Student: The target is Group 1 truncated hemoglobin from a Myxococcales bacterium: MSQTIYDKYGFDAISTIVHDFYGRVLKCDVTAPYFKGYNMERIIKHQTEFLCMLLGGPAKYKGRELEMAHRNLAISEEAFDEVADLLDETLEDHGLTDDEREAVIGAVGATRGVIVRET

The starting antibody Fv, numbered sequentially along each chain, is: VH: QVQLVQSGAEVKKPGASVKVSCKASGYSGGINLISWVRQAPGQGIEWMGWIIIIVGTTNYAQKVQGRVTMTTDRSTSTAYMDLRSLRSDDTAVYYCARESLVFLFPASGYPGDYVWGQGTTVTVSS VL: DVVMTQSPLSLPVTLGQPASISCRSSQSLLSDYGYNQLNWFQQRPGQSPRRLIYKASNRASGVPDRFSGSGSGTDFTLKISRVEAEDVGFYYCMQDLEVPYTFGGGTKVEIK

Modelled complex:
Amino acid sequence: MSQTIYDKYGFDAISTIVHDFYGRVLKCDVTAPYFKGYNMERIIKHQTEFLCMLLGGPAKYKGRELEMAHRNLAISEEAFDEVADLLDETLEDHGLTDDEREAVIGAVGATRGVIVRET
Amino acid sequence: QVQLVQSGAEVKKPGASVKVSCKASGYSGGINLISWVRQAPGQGIEWMGWIIIIVGTTNYAQKVQGRVTMTTDRSTSTAYMDLRSLRSDDTAVYYCARESLVFLFPASGYPGDYVWGQGTTVTVSS
Amino acid sequence: DVVMTQSPLSLPVTLGQPASISCRSSQSLLSDYGYNQLNWFQQRPGQSPRRLIYKASNRASGVPDRFSGSGSGTDFTLKISRVEAEDVGFYYCMQDLEVPYTFGGGTKVEIK
């Protein structure tokens, strides 16, 4: 059995990455406004469990994101690209390989058509 | 809108294998998670597992662990479920079901429909 | 595995009258995020299932408002406020809190 990315890094490392990532997002003028009014502790917990599942860890995250009900947020191409860049930089800073980062960023890219409002 | 189209009905003998396909069309984006379930004649619905298409991550129900393999062909947006060592009690309608997951943004976008394929009847008889 | 128990197994109803289906789980379905991971599916005769309710009480897109879900923890209810002819079929609850996902045994709704 090949080692999953989750098996290689573990929950604590992934949790640290997600905390660091959202710290960067909240400091960036382009991305921070999309998170105004949300409980960031809950968001970070939710996204940590999602990333763990995506990377082969426990299947604790199920179904749709619970904050999806706060709809009609028009996310720009610029904000989407910057969030993806911040995540990629955070993953790199925490030692993920090029192939591992590509797997995560590829999954992010798959969400573009759902997240970005088209013109 | 997303539609899932499954391969056609199969008649198999005990000990054989079956591979059911599930092709998504009308793609709306998101991280696609494909679940496989089955419904034996006159019975309820049994979950068999899921696969996350973009990364290939799988989770199988313990009852079918060792006999099932779920795979994807990302170029054709198709998921596959291969069930081996068939027994007569594997006779059922097999369904794929898609849900779309969204990552990173808390209140963004369209989460995608939870959609079922039309079903594939697999009959296992001696 | 989380055991899901539905009642009744058969529910004859009169057109235009309300109907109610119960689902009980062997453990709490309340997630760490504060939502109950309970779904309701409808399977009309000869069709594949469709989702009616997710997270216990949220109506899926395109589902008429005569369908509603309620409950928390281990006890959940699907209600149809006024049964119509097209509501005939099987109804299933499903938990998606933990793998393996598990379904209730189903409730057959039919017009008496």
């Amino acid at each position: 059995m090949s080692q999953t990315i989750y098996d290689k890094y573990g929950f604590d490392a992934i949790s640290t990455i997600v905390h660091d990532f959202y710290g960067r997002v909240l400091k960036c003028d382009v991305t921070a406004p999309y998170f105004k009014g949300y409980n960031m502790e809950r968001i970070i917990k939710h996204q940590t469990e999602f990333l763990c599942m995506l990377l082969g860890g426990p299947a604790k995250y199920k179904g749709r994101e619970l904050e999806m009900a706060h709809r009609n947020l028009a996310i720009s191409e610029e904000a989407f690209d910057e969030v993806a860049d911040l995540l990629d930089e955070t993953l790199e800073d925490h030692g993920l390989t090029d192939d591992e980062r590509e797997a995560v960023i590829g999954a992010v890219g798959a969400t573009r058509g759902v997240i970005v409002r088209e013109t | 809108q997303v539609q899932l189209v499954q391969s056609g009905a199969e008649v198999k003998k005990p000990g054989a294998s079956v591979k059911v396909s599930c092709k998504a069309s009308g793609y709306s984006g998101g991280i696609n998670l494909i679940s496989w379930v089955r419904q034996a004649p006159g019975q309820g619905i049994e979950w068999m597992g899921w696969i996350i298409i973009i990364v290939g991550t799988t989770n199988y129900a313990q009852k079918v662990q060792g006999r099932v393999t779920m795979t994807t062909d990302r170029s054709t947006s198709t998921a596959y479920m291969d069930l081996r060592s068939l027994r007569s009690d594997d006779t059922a309608v097999y369904y794929c079901a898609r849900e779309s997951l969204v990552f990173l943004f808390p209140a963004s976008g369209y989460p995608g429909d939870y959609v079922w394929g039309q079903g594939t009847t697999v009959t296992v008889s001696s | 595995d989380v055991v899901m128990t539905q009642s009744p197994l058969s529910l004859p109803v009169t057109l235009g009258q309300p109907a109610s289906i119960s689902c009980r789980s062997s453990q709490s379905l309340l997630s760490d995020y504060g939502y109950n991971q309970l779904n309701w599916f409808q399977q009309r005769p000869g069709q594949s299932p469709r989702r009616l309710i997710y997270k216990a009480s949220n109506r899926a897109s395109g589902v008429p408002d005569r369908f509603s879900g309620s409950g928390s923890g281990t006890d959940f209810t699907l209600k149809i406020s006024r049964v119509e002819a097209e509501d005939v079929g099987f109804y299933y609850c499903m938990q998606d809190l933990e793998v393996p996902y598990t379904f209730g045994g189903g409730t057959k709704v039919e017009i008496k």

All structures and binding effects here are inferred by computation rather than observed.

I'd welcome your opinion on whether VH F103L pushes affinity up or down.

Tutor: Down, by prediction. In CDR-H3, VH F103 rests against target Q47, F50, L51 and V108. Leucine keeps only F50 and V108, and neighbouring VH L104 loses target L87. The smaller side chain probably underfills this largely hydrophobic site. The starting design remains the current lead.

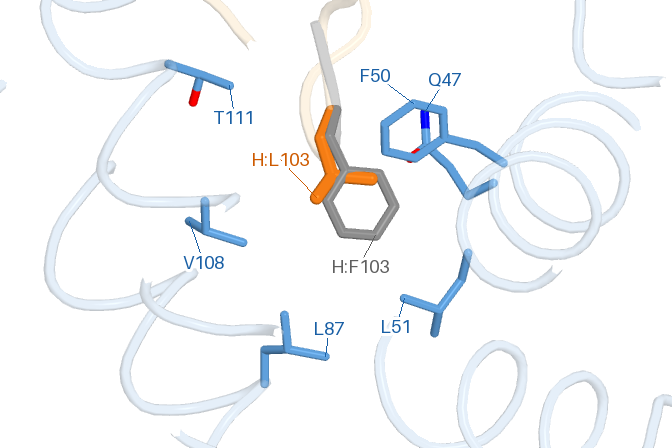
VH F103L near target Q47, F50, L51 and V108, with the old side chain gray, the new one orange and target residues blue. The close-ups each come from a single predicted structure, whose polar contacts are dashed; the description keeps to bonds found in a majority of the models.

Student: Tell me plainly whether VH V55S/T57N/S100Q helps or harms binding.

Tutor: It harms predicted binding badly, leaving no reliable pose. In the current lead's CDR-H2, VH V55 touches target L54 and VH T57 hydrogen-bonds to that residue's backbone, while VH S100 in CDR-H3 has no steady partner. Losing hydrophobic contact may matter, but no single substitution can be blamed.

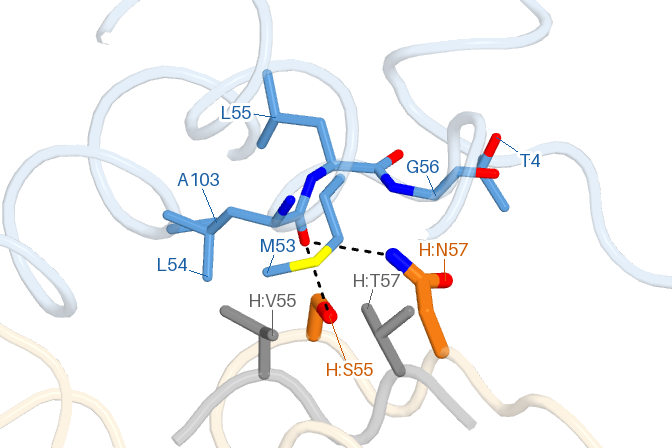
VH V55S/T57N beside target M53, L54, L55 and G56.

Student: Is binding better after VH V55L, or not?

Tutor: Better, the predictions say. Leucine keeps target L54 and also reaches A103, so its extra length plausibly covers more nonpolar surface. Elsewhere, VH E99 meets target R64 and VL Y33 leaves target K45. This becomes the current lead.

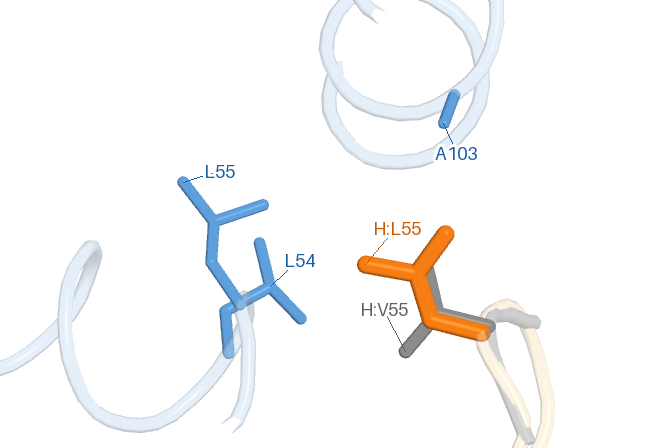
VH V55L with target L54, L55 and A103.

Student: Would VH F105A leave the antibody binding any differently from the current lead?

Tutor: Yes, it is expected to bind more weakly. This CDR-H3 ring sits among target Y34, F35, I75, F80, V83 and I115, whereas alanine only grazes Q47 and I75. VH L104 also loses its backbone hydrogen bonds to target Y22 and Q47, suggesting that the ring both fills a pocket and steadies the loop.

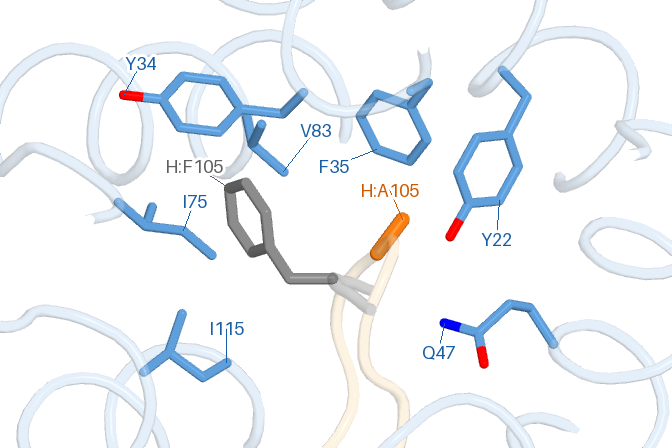
VH F105A among target Y34, F35, I75, V83 and I115.

Student: Does VH Y114I with VL D32E push affinity up or down?

Tutor: Neither direction, as modelled. VH position 114 in CDR-H3 has no lasting target contact either way. In CDR-L1, VL D32's salt bridge to target K45 gives way to a glutamate near the like-charged target E49. New contacts, VH I52 with target M53 and VH A107 with target L73, may compensate. The current lead stays.

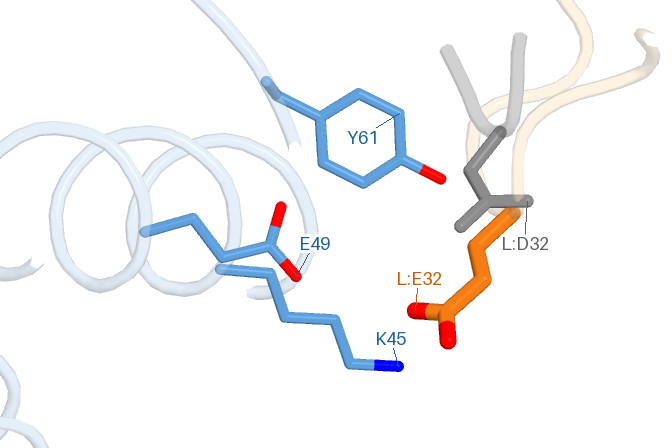
VL D32E near target K45, E49 and Y61.

Student: Does VH F103L/L104P/F105Y help or harm?

Tutor: It harms computed binding greatly, and the pose shifts. VH L103 retains only target F50. Proline at VH 104 gives up target F21, L87 and V108 and the hydrogen bond to Y22. VH Y105 bonds to the backbone of target A79 but loses F80 and I115. Proline restricts the backbone and lacks an amide hydrogen, so it may distort CDR-H3, though this round doesn't isolate it.

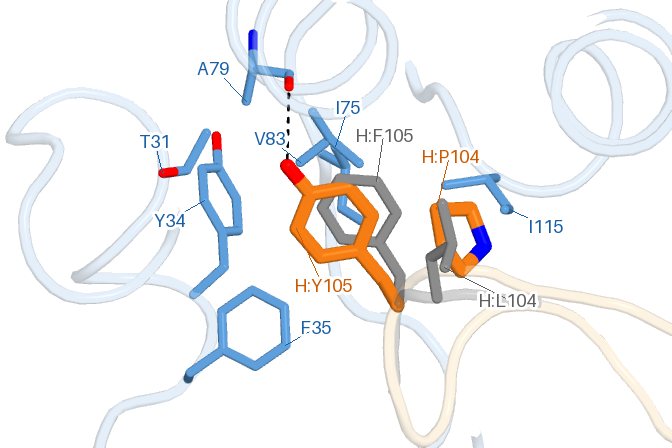
VH L104P/F105Y with target Y34, F35, I75, A79 and V83.

Student: Is binding better after VH G30T/I52L?

Tutor: No, it's predicted to be far worse, with no trustworthy placement. VH G30 in CDR-H1 makes a backbone-to-backbone hydrogen bond with target A110, and VH I52 in CDR-H2 lies against target L54. Glycine may allow a conformation that threonine resists, but the reshaped side chain at VH 52 could also contribute.

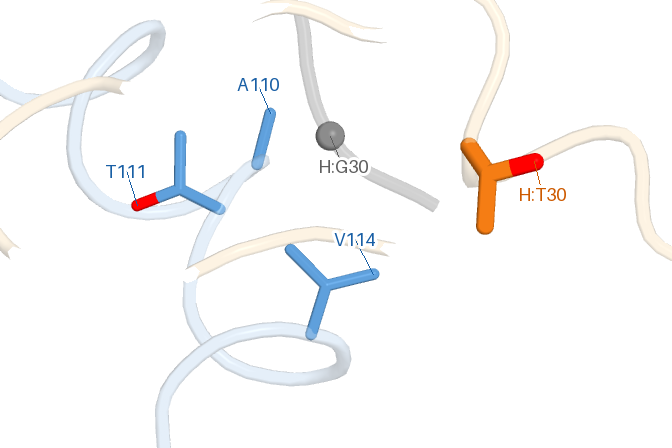
VH G30T, laid onto the current lead's pose, near target A110, T111 and V114.

Student: Would VH G30S/F105L bind any differently?

Tutor: Yes, far more weakly by prediction, and the pose is too uncertain to read. The substitutions alter both the glycine bonded to target A110 and the ring beside target Y34 and F35. Leucine might underfill that pocket, as alanine seems to, but its effect can't be separated from serine's.

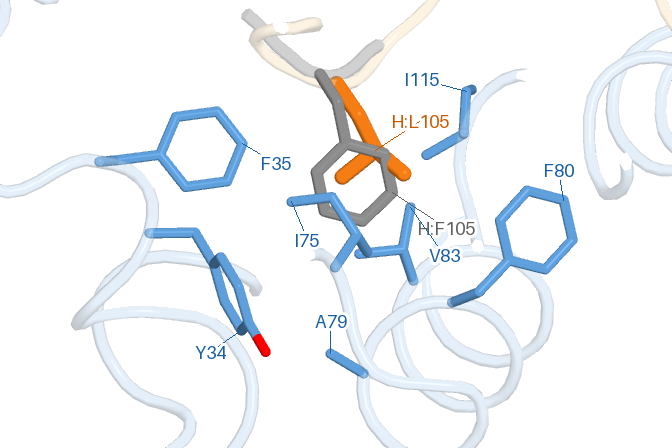
VH F105L among target Y34, F35, I75, F80 and V83.

Student: In your opinion, does VH N59V/Y110M move affinity up or down?

Tutor: Down, in the computed comparison. Glancing contacts become firmer, between VH 59 in CDR-H2 and target A59, and between VH 110 in CDR-H3 and target V114. VL D32 loses its salt bridge to target K45, but that also happens without net cost in the VL D32E round. The contacts don't explain this result.

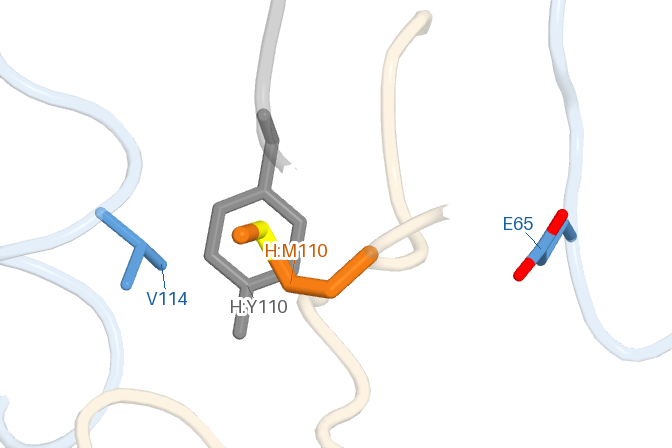
VH Y110M near target E65 and V114, with the old binder laid onto the new pose.

Student: Plainly, does VH G30A/L101D help or harm?

Tutor: It harms modelled binding severely, and no dependable pose emerges. VH L101 in CDR-H3 lies against target F50 and R64, and burying a charge beside that phenylalanine could be costly. However, every variant replacing VH G30 loses a clear pose, always alongside another substitution, so either change could be responsible.

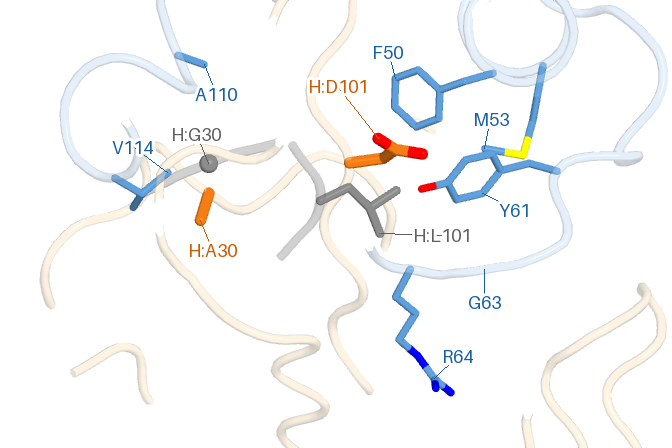
VH G30A/L101D, laid onto the current lead's pose, with target F50, R64 and A110.

Student: Is binding better after VH F103Y, or not?

Tutor: Not better. It's predicted to be worse. Tyrosine keeps target Q47, F50 and V108 and adds a hydrogen bond to Q47's backbone, but loses L51. Next door, VH L104 loses its own bond to target Q47 and its contact with L87. The hydroxyl perhaps unsettles the loop's fit more than its new bond repays.

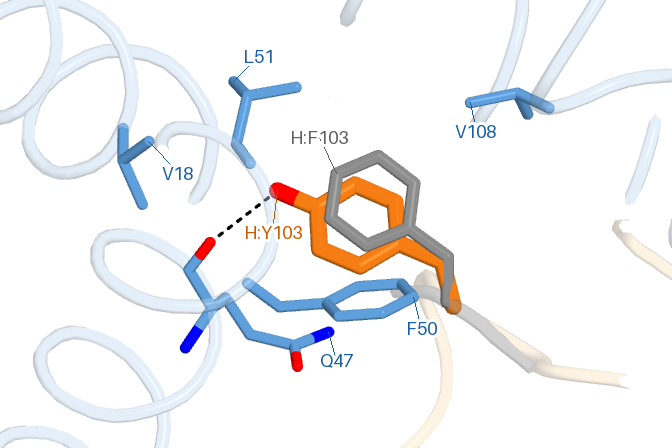
VH F103Y among target V18, Q47, F50, L51 and V108.

Student: Would VH I31V/G112F/Y114F bind any differently from the current lead?

Tutor: Yes, more weakly, as modelled. In CDR-H1, VH I31 touches target F50, A107 and T111, while the shorter valine reaches only A107. In CDR-H3, VH F112 gains target V114, and VH 114 still has no steady partner. Reduced CDR-H1 packing or the loss of a flexible glycine could account for it.

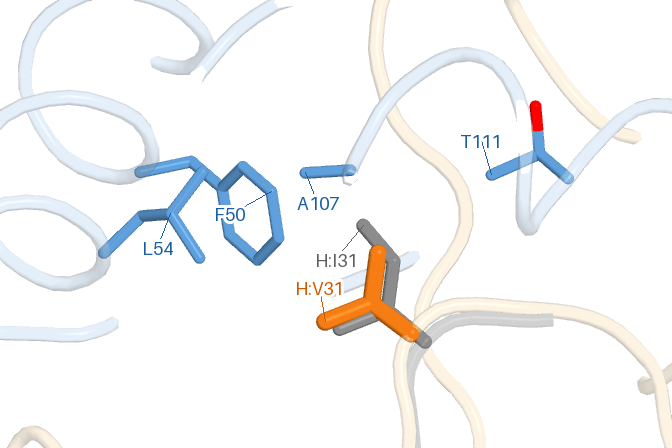
VH I31V beside target F50, L54, A107 and T111.

Student: Which way does VH F103Y/Y110K with VL D32L push affinity?

Tutor: Down, the predictions indicate. Tyrosine keeps the phenylalanine's partners this time, yet VH L104 again loses target L87 and the bond to Q47, while gaining F80. VH K110 drops a faint contact with target V114, and VL L32 cannot form the salt bridge to target K45. This agrees with VH F103Y alone, though the other substitutions may contribute.

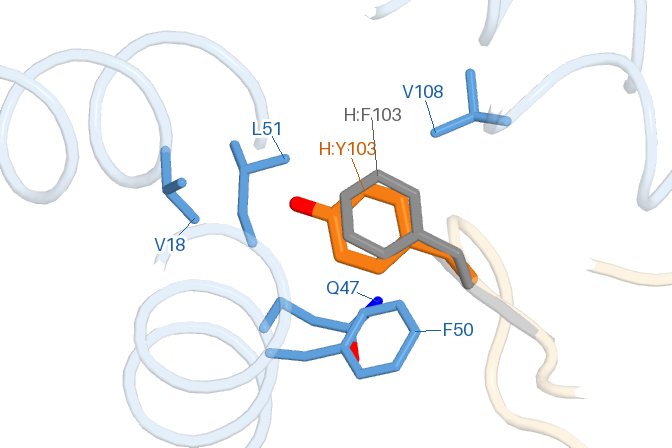
VH F103Y with target Q47, F50, L51 and V108.

Student: Tell me whether VL Y33I/Q37Y/L97F helps or harms.

Tutor: It helps predicted binding and becomes the current lead. In CDR-L1, VL I33 still touches target H46 but gives up R42 and the hydrogen bonds to H46 and E49. VL Y37 trades packing against target K62 for a bond to its backbone and contact with Y61. In CDR-L3, VL 97 goes from brushing target K62 to lying against K60 and Y61, with a backbone bond to Y61. Aromatic packing along this target loop may outweigh the losses, but the credit belongs to the set.

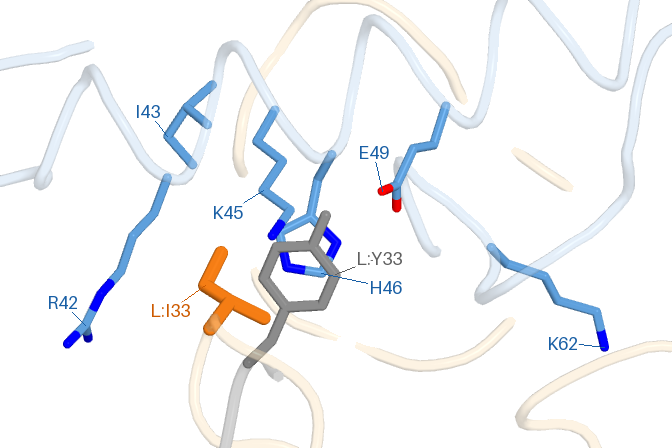
VL Y33I near target R42, K45, H46 and E49.

Student: Is binding better after VH L33M/L55F, or not?

Tutor: Better, yes, by prediction, and both are kept. VH F55 retains target L54 and A103 and adds target L55, V104 and A107. VH M33 in CDR-H1 just brushes target R64, where leucine has no steady contact. Meanwhile, VH I31 loses target F50, and VL F97 loses its backbone bond to target Y61. The ring's broader hydrophobic coverage is a plausible cause, although it isn't tried alone.

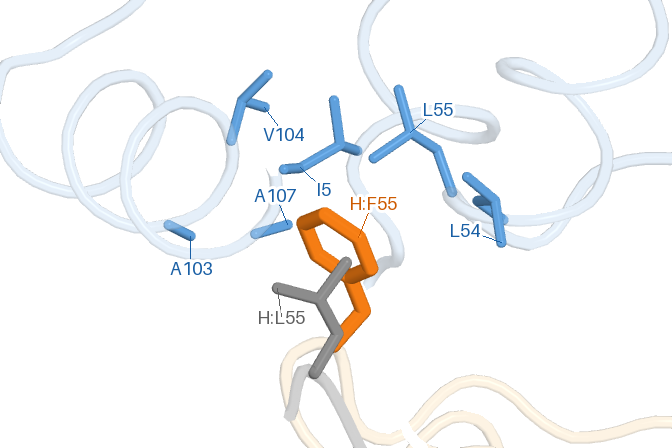
VH L55F among target L54, L55, A103, V104 and A107.

Student: Which design comes out best overall?

Tutor: The one carrying VH L33M/V55F and VL Y33I/Q37Y/L97F. It is predicted to bind far better than the start, with a confidently modelled interface: VH: QVQLVQSGAEVKKPGASVKVSCKASGYSGGINMISWVRQAPGQGIEWMGWIIIIFGTTNYAQKVQGRVTMTTDRSTSTAYMDLRSLRSDDTAVYYCARESLVFLFPASGYPGDYVWGQGTTVTVSS VL: DVVMTQSPLSLPVTLGQPASISCRSSQSLLSDIGYNYLNWFQQRPGQSPRRLIYKASNRASGVPDRFSGSGSGTDFTLKISRVEAEDVGFYYCMQDFEVPYTFGGGTKVEIK

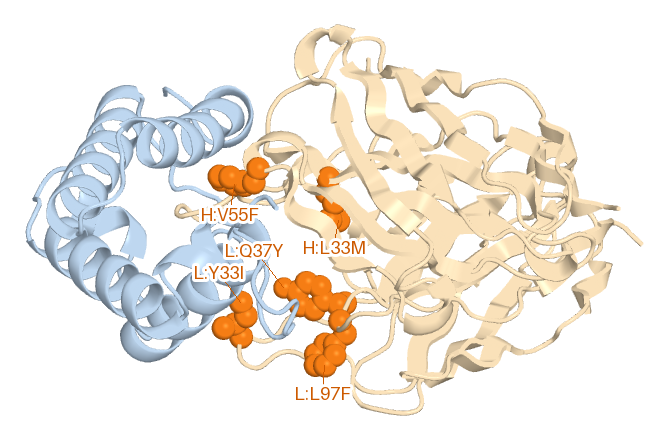
The whole final complex, with the target pale blue, the binder pale orange and side chains that differ from the start as orange spheres.

Student: What does this target want from a binder?

Tutor: The predictions favor a hydrophobic CDR-H3 core: VH F103 against target F50 and L51, VH L104 against target F21 and V108 with its backbone bonded to Y22, and VH F105 in the pocket around target Y34, F35 and F80. Phenylalanine fares better than leucine or tyrosine at VH 103, and better than alanine at VH 105.

Around that core, they favor a large nonpolar residue at VH 55, facing target L54 and A103. They also favor VL I33, Y37 and F97 as a group, although the aromatic pair's contacts aren't prominent in the final model. There, charged residues complete the interface, with VH E99 and VL D96 pairing with target R64, and VL K55 with target E65 and E67.

On the weaker evidence of combined substitutions, they favor keeping VH G30 and I31, and avoiding serine at VH 55, aspartate at VH 101 and proline at VH 104.